The target is the 3-hydroxyacyl-[acyl-carrier-protein] dehydratase FabZ from Streptomyces.

Target sequence: MSAASPLGDLELIRTGPKGAVGAFNAPEDGPVMAGHYPGFPVLPGVFLIEAADRTVRQWAKDSPAEPSGEVELVAMDRCRFHRPVFPGDRVRADVTVADNAAGLLFKAAIATNRGKVADIRLRYRVRDGRDQEEGTS

Starting minibinder sequence: DELIRRVMVLVFGSGDAEFPNYRAISLPEALVLILRDVIRELEARGDDSPEVRRALRELREFLEYYEEQARARRQ

Structure prediction before any mutation:
């Protein structure tokens, strides 16, 4: 498997104070789909979790409530999958923020045109300003 | 069987599973920890079926990928 994500680039559909929606295209073929699994190619679940995380990180970069533009993952709670993602499907990751005592909880609803794919819960904390100010440049 | 549920989620994107809290600063690092645990437990069962061997191959490929992503992020 190559170092590049099989999902390719994130297309930001919407972002706002409560979260964001990112879109990705599941590959039509290639080593991920061909090797997983002959006769029933589906996108592995790890990449759908990655889609959720990348959408949260894009939200953080764009959010006025997040001055550093970066978040750190603290925990991955629960992943629940309802439908597979097939080659060529357009995948939407709708991530919604909820505060809690320990940081930012994001609930990710993953879907395609076939319906709901997954519910994923990721917990983040905001990176302090020290991280973006480690150099003058 | 929570081990099998985790395998189904990670490899097939199917079913549901709980993952323990990890002290991870990034998703690649969290997935490395999870994948290492799942691989170790699955190997310990000694199941030599073709399905388990294929799942282990997939999990090891994912582990290698996310190990590299975790290293690249630190640089």
């Amino acid at each position: 498997m190559s170092a590049a994500s099989p999902l390719g680039d994130l297309e930001l559909i919407r972002t706002g104070p409560k979260g964001a929606v990112g879109a990705f295209n599941a590959p039509e073929d290639g080593p991920v789909m061909a090797g997983h699994y002959p006769g029933f190619p589906v996108l592995p679940g790890v990449f759908l979790i990655e889609a959720a995380d990348r959408t949260v990180r894009q939200w953080a970069k764009d959010s006025p409530a997040e001055p550093s533009g970066e978040v750190e993952l603290v925990a991955m709670d629960r992943c629940r999958f309802h439908r597979p993602v097939f080659p060529g499907d357009r995948v939407r990751a709708d991530v919604t923020v909820a505060d809690n005592a320990a940081g930012l909880l994001f609930k990710a609803a993953i879907a395609t045109n076939r319906g709901k794919v997954a519910d994923i819960r990721l917990r983040y904390r905001v990176r302090d300003g020290r991280d973006q100010e480690e150099g003058t440049s | 069987d929570e081990l099998i549920r985790r395998v189904m989620v990670l490899v097939f994107g199917s079913g549901d599973a709980e993952f323990p809290n990890y002290r991870a600063i990034s998703l690649p690092e969290a997935l490395v920890l999870i994948l290492r645990d799942v691989i170790r437990e699955l190997e310990a069962r000694g199941d030599d079926s073709p399905e388990v061997r294929r799942a282990l191959r997939e999990l090891r490929e994912f582990l290698e990928y996310y190990e590299e992503q975790a290293r690249a992020r630190r640089q």

All structures and binding effects described here are predicted by computation, and none has been measured in the laboratory.

In the first step, predicted binding by the Phe62Trp variant trails far behind that of its parent, the starting design. Phe62, in the binder's third helix, rests against the target's Pro44, Val46 and Phe47. Tryptophan keeps Pro44 and Phe47 but loses Val46, suggesting that its double ring fits this hydrophobic patch poorly. A new salt bridge from binder Asp16 to target Arg78 does not compensate, and Phe62 stays.

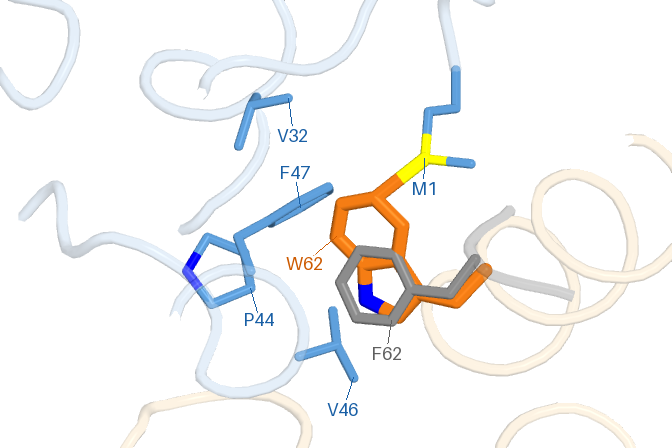
Phe62Trp beside target Pro44, Val46 and Phe47, with the old side chain gray, the new one orange and target residues blue. Each close-up shows one of several predicted models, with close polar atoms joined by dashes; a bond that most other predictions lack is treated as absent in the text.

Carrying Ala24Gly and Glu58Arg, the binder is expected to attach more firmly. Loop residue Ala24 only grazes target Leu73 and Val74, whereas glycine makes a backbone hydrogen bond with Leu73, perhaps helped by its flexibility. In the third helix, Glu58 touches and hydrogen-bonds to target His36; arginine bonds instead to the backbone of target Pro31 and Val32. Either mutation could account for the gain, and both pass into the new parent.

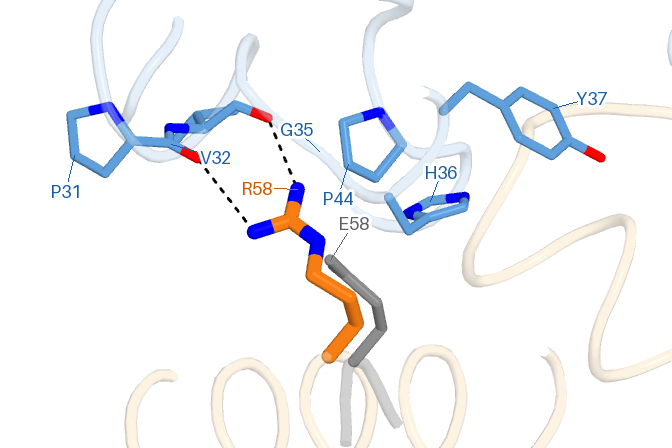
Glu58Arg with target Pro31, Val32 and His36.

According to the structural model, Phe12Trp with Ala30Gly decreases binding. In the first helix, tryptophan retains the phenylalanine's contacts with target His36 and Tyr37 and adds Phe40 and Val42. Glycine gives up Ala30's faint touch on target Leu73, and binder Ile25 loses its backbone hydrogen bond to that residue. Glycine may loosen the second helix, offsetting any benefit from the larger ring, though the effects cannot be separated. The parent is retained.

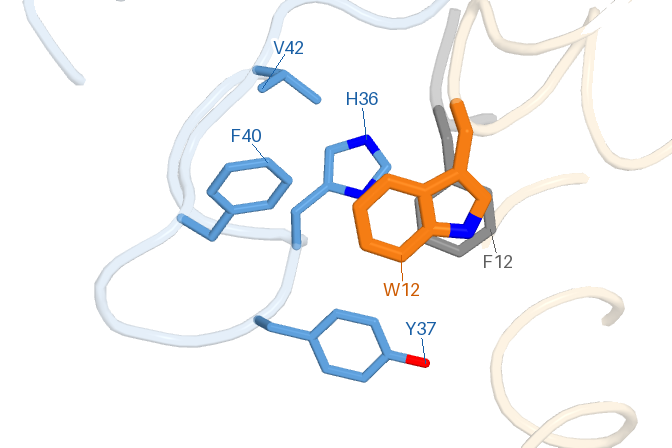
Phe12Trp among target His36, Tyr37, Phe40 and Val42.

For predicted binding, the combination of Val11Pro and Tyr66Met is severely detrimental. The variant has no reliable placement on the target, so only the parent's contacts offer clues. Val11 lies lightly against target Pro44 and Gly45, and proline could distort the first helix there. Tyr66, in the third helix, covers target Val46 and Phe47 and hydrogen-bonds to Glu50; methionine has neither its ring nor its hydroxyl. Both mutations are dropped.

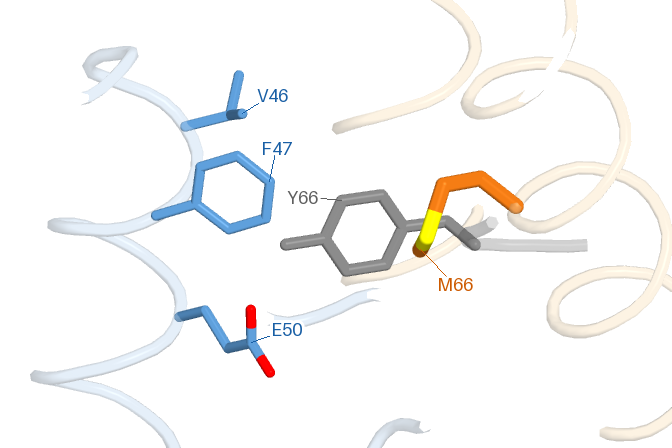
Tyr66Met with target Val46, Phe47 and Glu50.

Following Leu10Asn and Phe62Leu, the modelled complex shows greatly impaired binding, and its geometry is uncertain. In the parent, Leu10 of the first helix makes backbone hydrogen bonds with target Gly45 and Val46 and lays its side chain on Val46, which binder Phe62 also touches. A polar asparagine and a smaller, nonaromatic leucine plausibly strip hydrophobic cover from the same spot. Neither is kept.

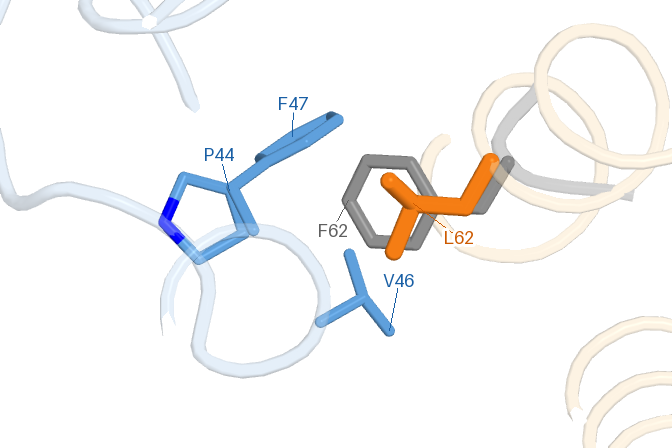
Phe62Leu, overlaid on the parent's pose, near target Pro44, Val46 and Phe47.

Engagement of the target by the Asp16Glu variant is predicted to intensify. In the loop after the first helix, aspartate merely leans on target Arg80. Glutamate lies against both Arg78 and Arg80 and forms salt bridges with them. Since the charge is unchanged, the benefit probably comes from the reach of the extra methylene group. This variant becomes the parent.

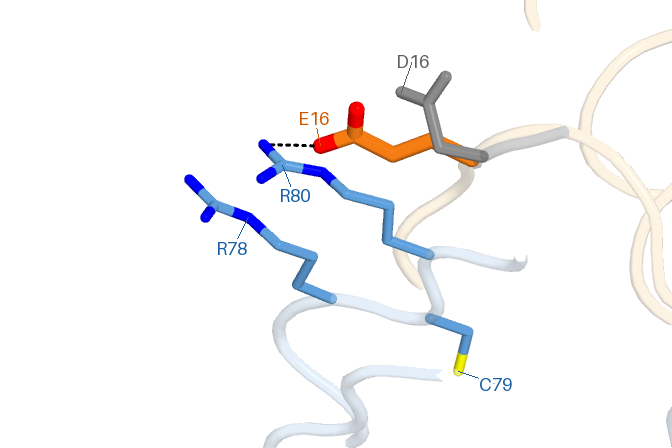
Asp16Glu with target Arg78, Cys79 and Arg80.

Computed binding by the variant with Gly15Leu and Phe19Trp falls far short of the parent's, and no dependable arrangement emerges. Both sites belong to the loop running along target residues 76 to 81. Gly15 makes a backbone hydrogen bond with target Phe81, while Phe19 bonds to the backbone of target Met76 and nestles against Met76 and Cys79. Added bulk at either site could disrupt this close pairing. The parent stands.

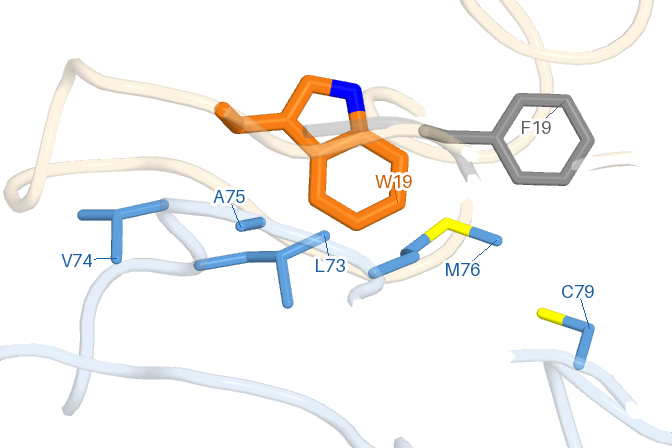
Phe19Trp, superimposed on the parent's pose, beside target Met76 and Cys79.

With Val9Trp and Glu16Ile, the binder is expected to hold the target much less firmly. Val9, in the first helix, touches target Phe81; tryptophan extends to Ile49, Cys79, Arg80 and Ile120 as well. Isoleucine at binder position 16 forfeits the salt bridges and contacts only target Arg80. The loss may reflect crowding by the indole, poorer coverage of the arginines, or both. The pair is discarded.

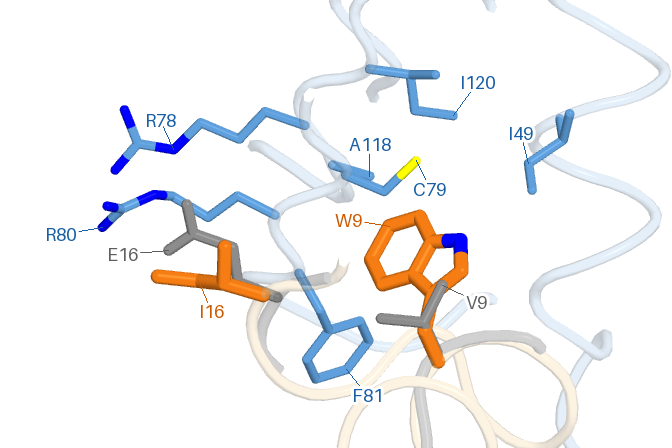
Val9Trp and Glu16Ile with target Ile49, Arg78, Arg80, Phe81 and Ile120.

The model indicates that Leu27Ile with Ala55Arg sharply decreases binding. In the second helix, Leu27 sits on target Ile49, Glu50 and Asp53, and isoleucine trades Glu50 for Leu73. In the third, arginine presses against target His36, which Ala55 scarcely reaches. Isoleucine's branching next to the backbone may suit the helix less well, but these modest contact changes do not explain so large a loss. The parent is unchanged.

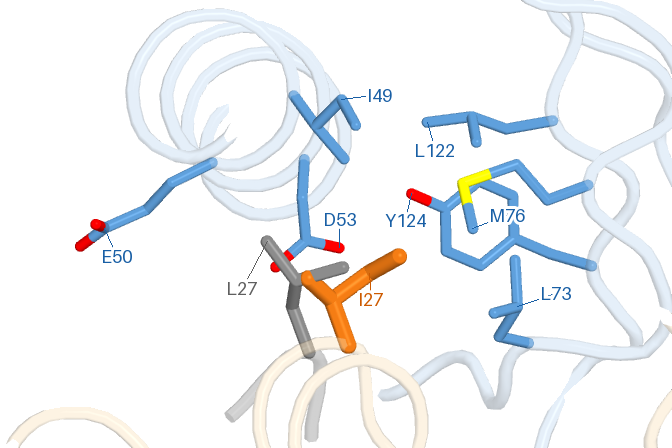
Leu27Ile with target Ile49, Glu50, Asp53 and Leu73.

For binding to the target, Leu10Arg with Glu18Phe is predicted to be highly detrimental, leaving the binder without a credible docked position. Glu18 only skims target residues 76 to 78 from the loop, whereas Leu10 is closely engaged with target Val46. Placing a charge against that hydrophobic residue is the likelier problem, consistent with the asparagine variant, although neither Leu10 mutation is tested alone. Both changes are set aside.

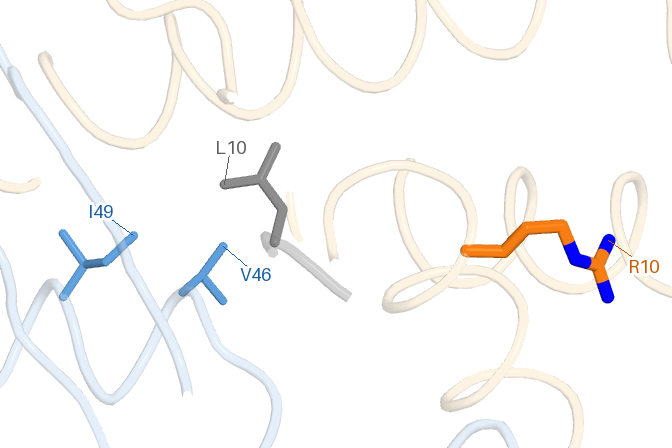
Leu10Arg, laid onto the parent's pose, near target Val46 and Ile49.

After Phe62Ser, the complex shows markedly impaired binding in the model. Serine loses target Pro44 and Phe47 and hardly reaches Val46, and binder Leu10 loses its backbone hydrogen bond to Val46. New contacts from binder Arg54, Tyr65 and Tyr66 do not make up the difference. Together with the tryptophan result, this suggests a site that needs filling by a side chain of the proper size. Phe62 remains.

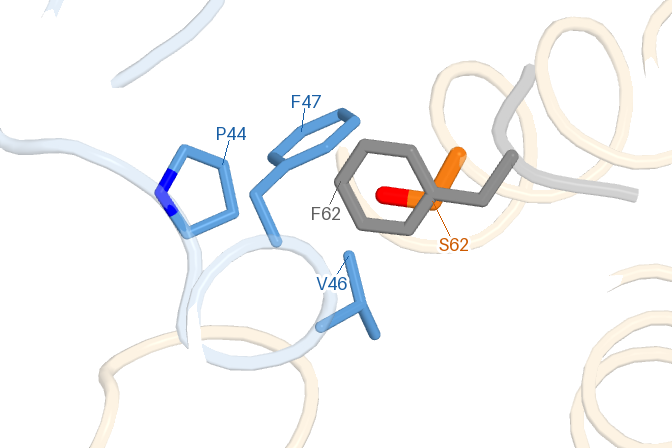
Phe62Ser with target Pro44, Val46 and Phe47.

Predicted engagement of the target by the variant bearing Ser14Ala and Tyr22Phe strengthens. Both are loop mutations. Alanine, like serine, just brushes target Phe81. Tyr22 makes only glancing contact with target Leu73 and Val74, but phenylalanine settles along the strand from Leu73 to Met76 and makes a backbone hydrogen bond with Val74. Binder Leu31 also gains contact with target Met76. Removing the hydroxyl may let the ring sit closer to this nonpolar surface, though a contribution from Ala14 cannot be excluded. Both are carried forward.

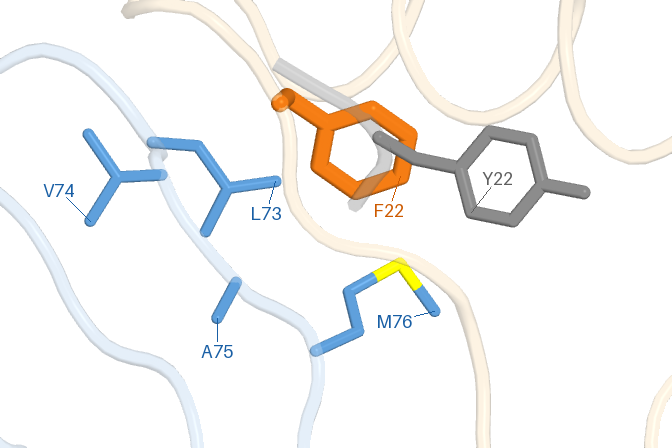
Tyr22Phe along target Leu73, Val74, Ala75 and Met76.

Modelled binding by the variant with Phe12Leu and Phe19Leu lags far behind that of the new parent. At binder position 12, contact shifts from target His36 to Tyr37. At position 19, leucine keeps target Met76 but loses Cys79, and nearby binder Phe22 slips off target Leu73. The smaller side chain may leave the loop less well supported, although the two mutations are not tested separately. Both phenylalanines stay.

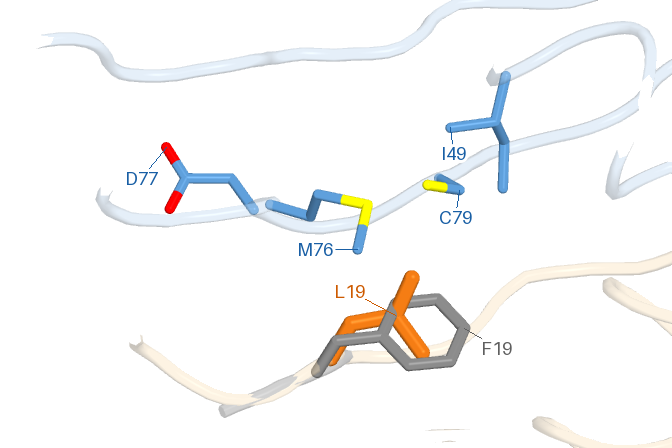
Phe19Leu with target Met76, Asp77 and Cys79.

Carrying Arg58Phe and Phe62Tyr, the binder is predicted to attach about as firmly as the parent. Phe58 replaces the hydrogen bonds to target Pro31 and Val32 with packing against Met33 and Ala34. Tyr62 loses the parent's contact with target Met1 but preserves Pro44, Val46 and Phe47, a set that neither tryptophan nor serine maintains. A single aromatic ring seems to suit this patch. With no clear gain, the parent is kept.

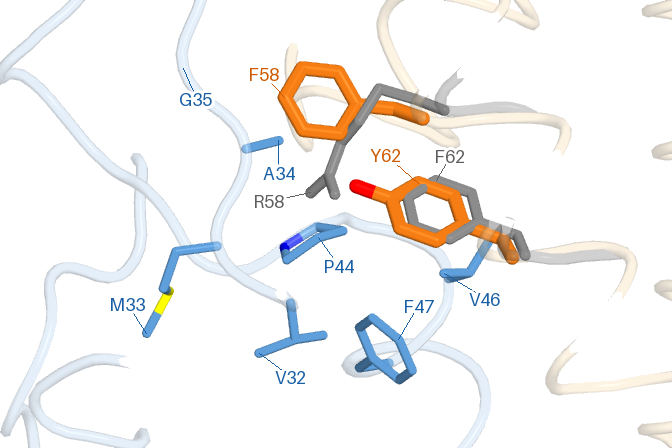
Arg58Phe and Phe62Tyr with target Met33, Ala34, Pro44, Val46 and Phe47.

According to the model, Phe12Arg with Glu16Tyr leaves binding essentially unaffected. Arg12 makes only light contacts around target His36 and Phe40, so a ring appears dispensable there. Tyr16 forms no salt bridges, and binder Glu18 loses its own with target Arg78, yet the tyrosine still lies against both Arg78 and Arg80. Aromatic rings pair well with arginine, so spanning both residues may matter more than carrying a charge. The parent continues unchanged.

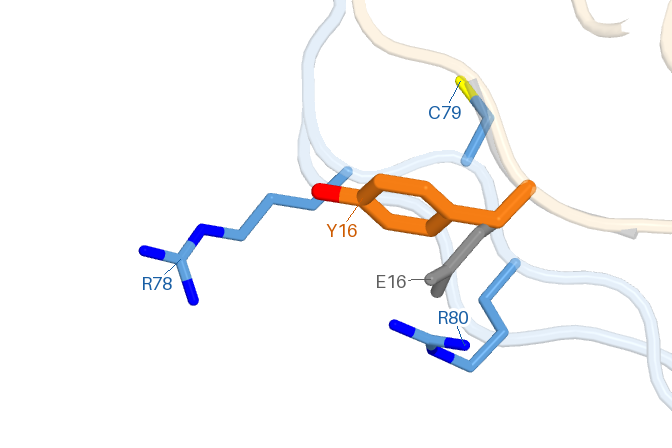
Glu16Tyr with target Arg78, Cys79 and Arg80.

For predicted binding, Arg58Met is roughly neutral. Methionine gives up the hydrogen bonds to target Pro31 and Val32 and rests on His36 and Tyr37, while binder Glu61 gains a hydrogen bond to His36. Arginine's bonds are therefore apparently replaceable, and this part of the target seems to accept several kinds of side chain. Arg58 is retained.

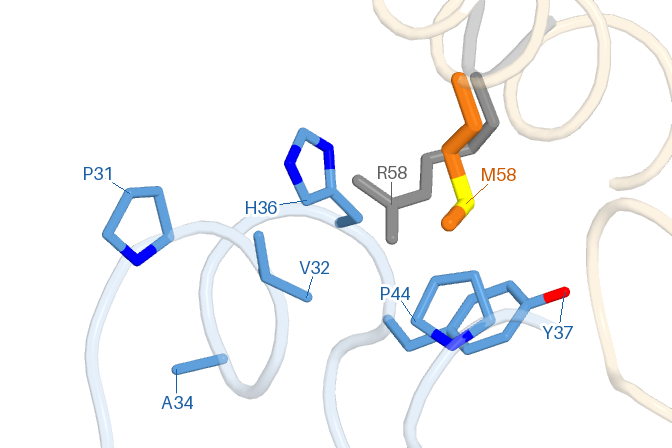
Arg58Met with target Pro31, Val32, His36 and Tyr37.

Following Glu16Gln and Phe19Tyr, the complex shows weaker computed binding. Glutamine hydrogen-bonds to target Arg80 but loses the salt bridges and the contact with Arg78. Tyr19 keeps the phenylalanine's contacts with target Met76 and Cys79, though its hydroxyl could carry a cost in these nonpolar surroundings. The result fits the idea that position 16 should reach both arginines, without proving it. Neither mutation is adopted.

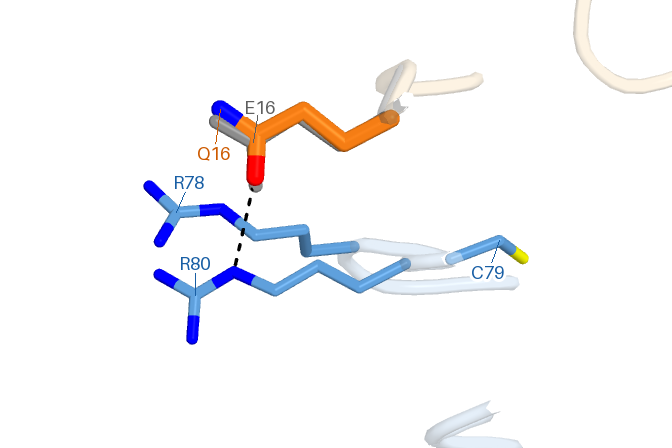
Glu16Gln with target Arg78, Cys79 and Arg80.

Engagement of the target by the Glu29Ser variant is predicted to persist much as before. Neither side chain at this position in the second helix makes lasting contact with the target, which probably explains the indifference. Binder Phe22 loses its contact with target Ala75 without evident penalty, and the parent is kept.

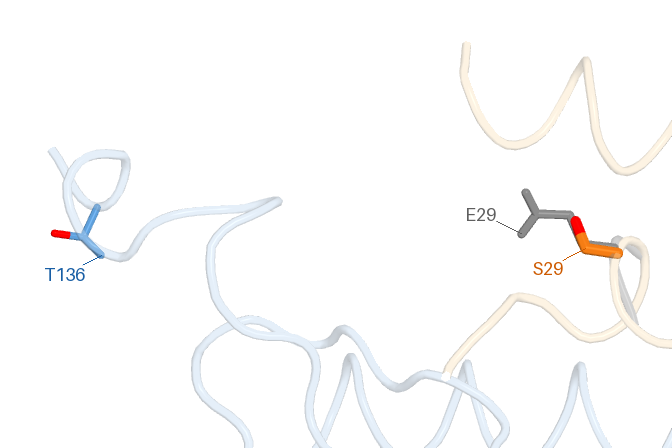
Glu29Ser with target Thr136.

The best design overall carries Ser14Ala, Asp16Glu, Tyr22Phe, Ala24Gly and Glu58Arg. Its interface is modelled with confidence, and its predicted binding far exceeds that of the starting design.

Final sequence: DELIRRVMVLVFGAGEAEFPNFRGISLPEALVLILRDVIRELEARGDDSPEVRRALRRLREFLEYYEEQARARRQ

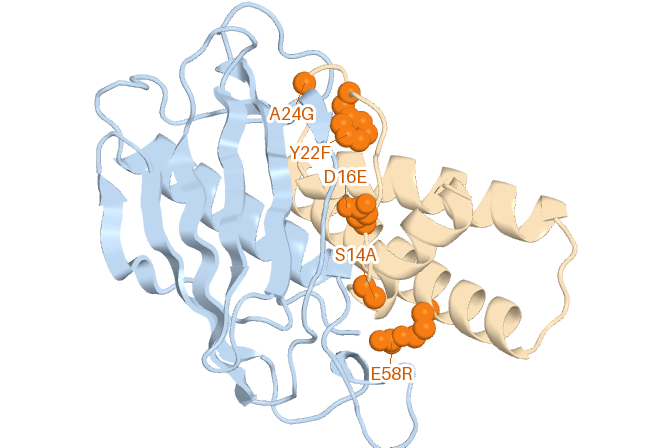
The final complex, with the target pale blue, the binder pale orange and the side chains that differ from the start shown as orange spheres.

The predictions favor a binder that covers the target's Pro44, Val46 and Phe47 with closely fitted hydrophobic groups: leucine at binder position 10, a single aromatic ring at 62, and tyrosine at 66, which also hydrogen-bonds to target Glu50. They also favor a loop that pairs its backbone with the target between Leu73 and Phe81, with glycine at 15, phenylalanines at 19 and 22 against the surface around target Met76, and a side chain at 16 that spans target Arg78 and Arg80. Glutamate is the best-supported choice there, and tyrosine appears tolerated. Binder Val9 and Leu27 add hydrophobic contacts worth preserving, while positions 29 and 58 allow more freedom.

The clearest changes to avoid are tryptophan and serine at 62. Evidence from paired mutations also argues, less directly, against polar or charged residues at 10, proline or glycine within the helices, added bulk at 9 or 15, and resizing the ring at 19. Throughout, the predictions reward a good fit more consistently than a larger contact surface.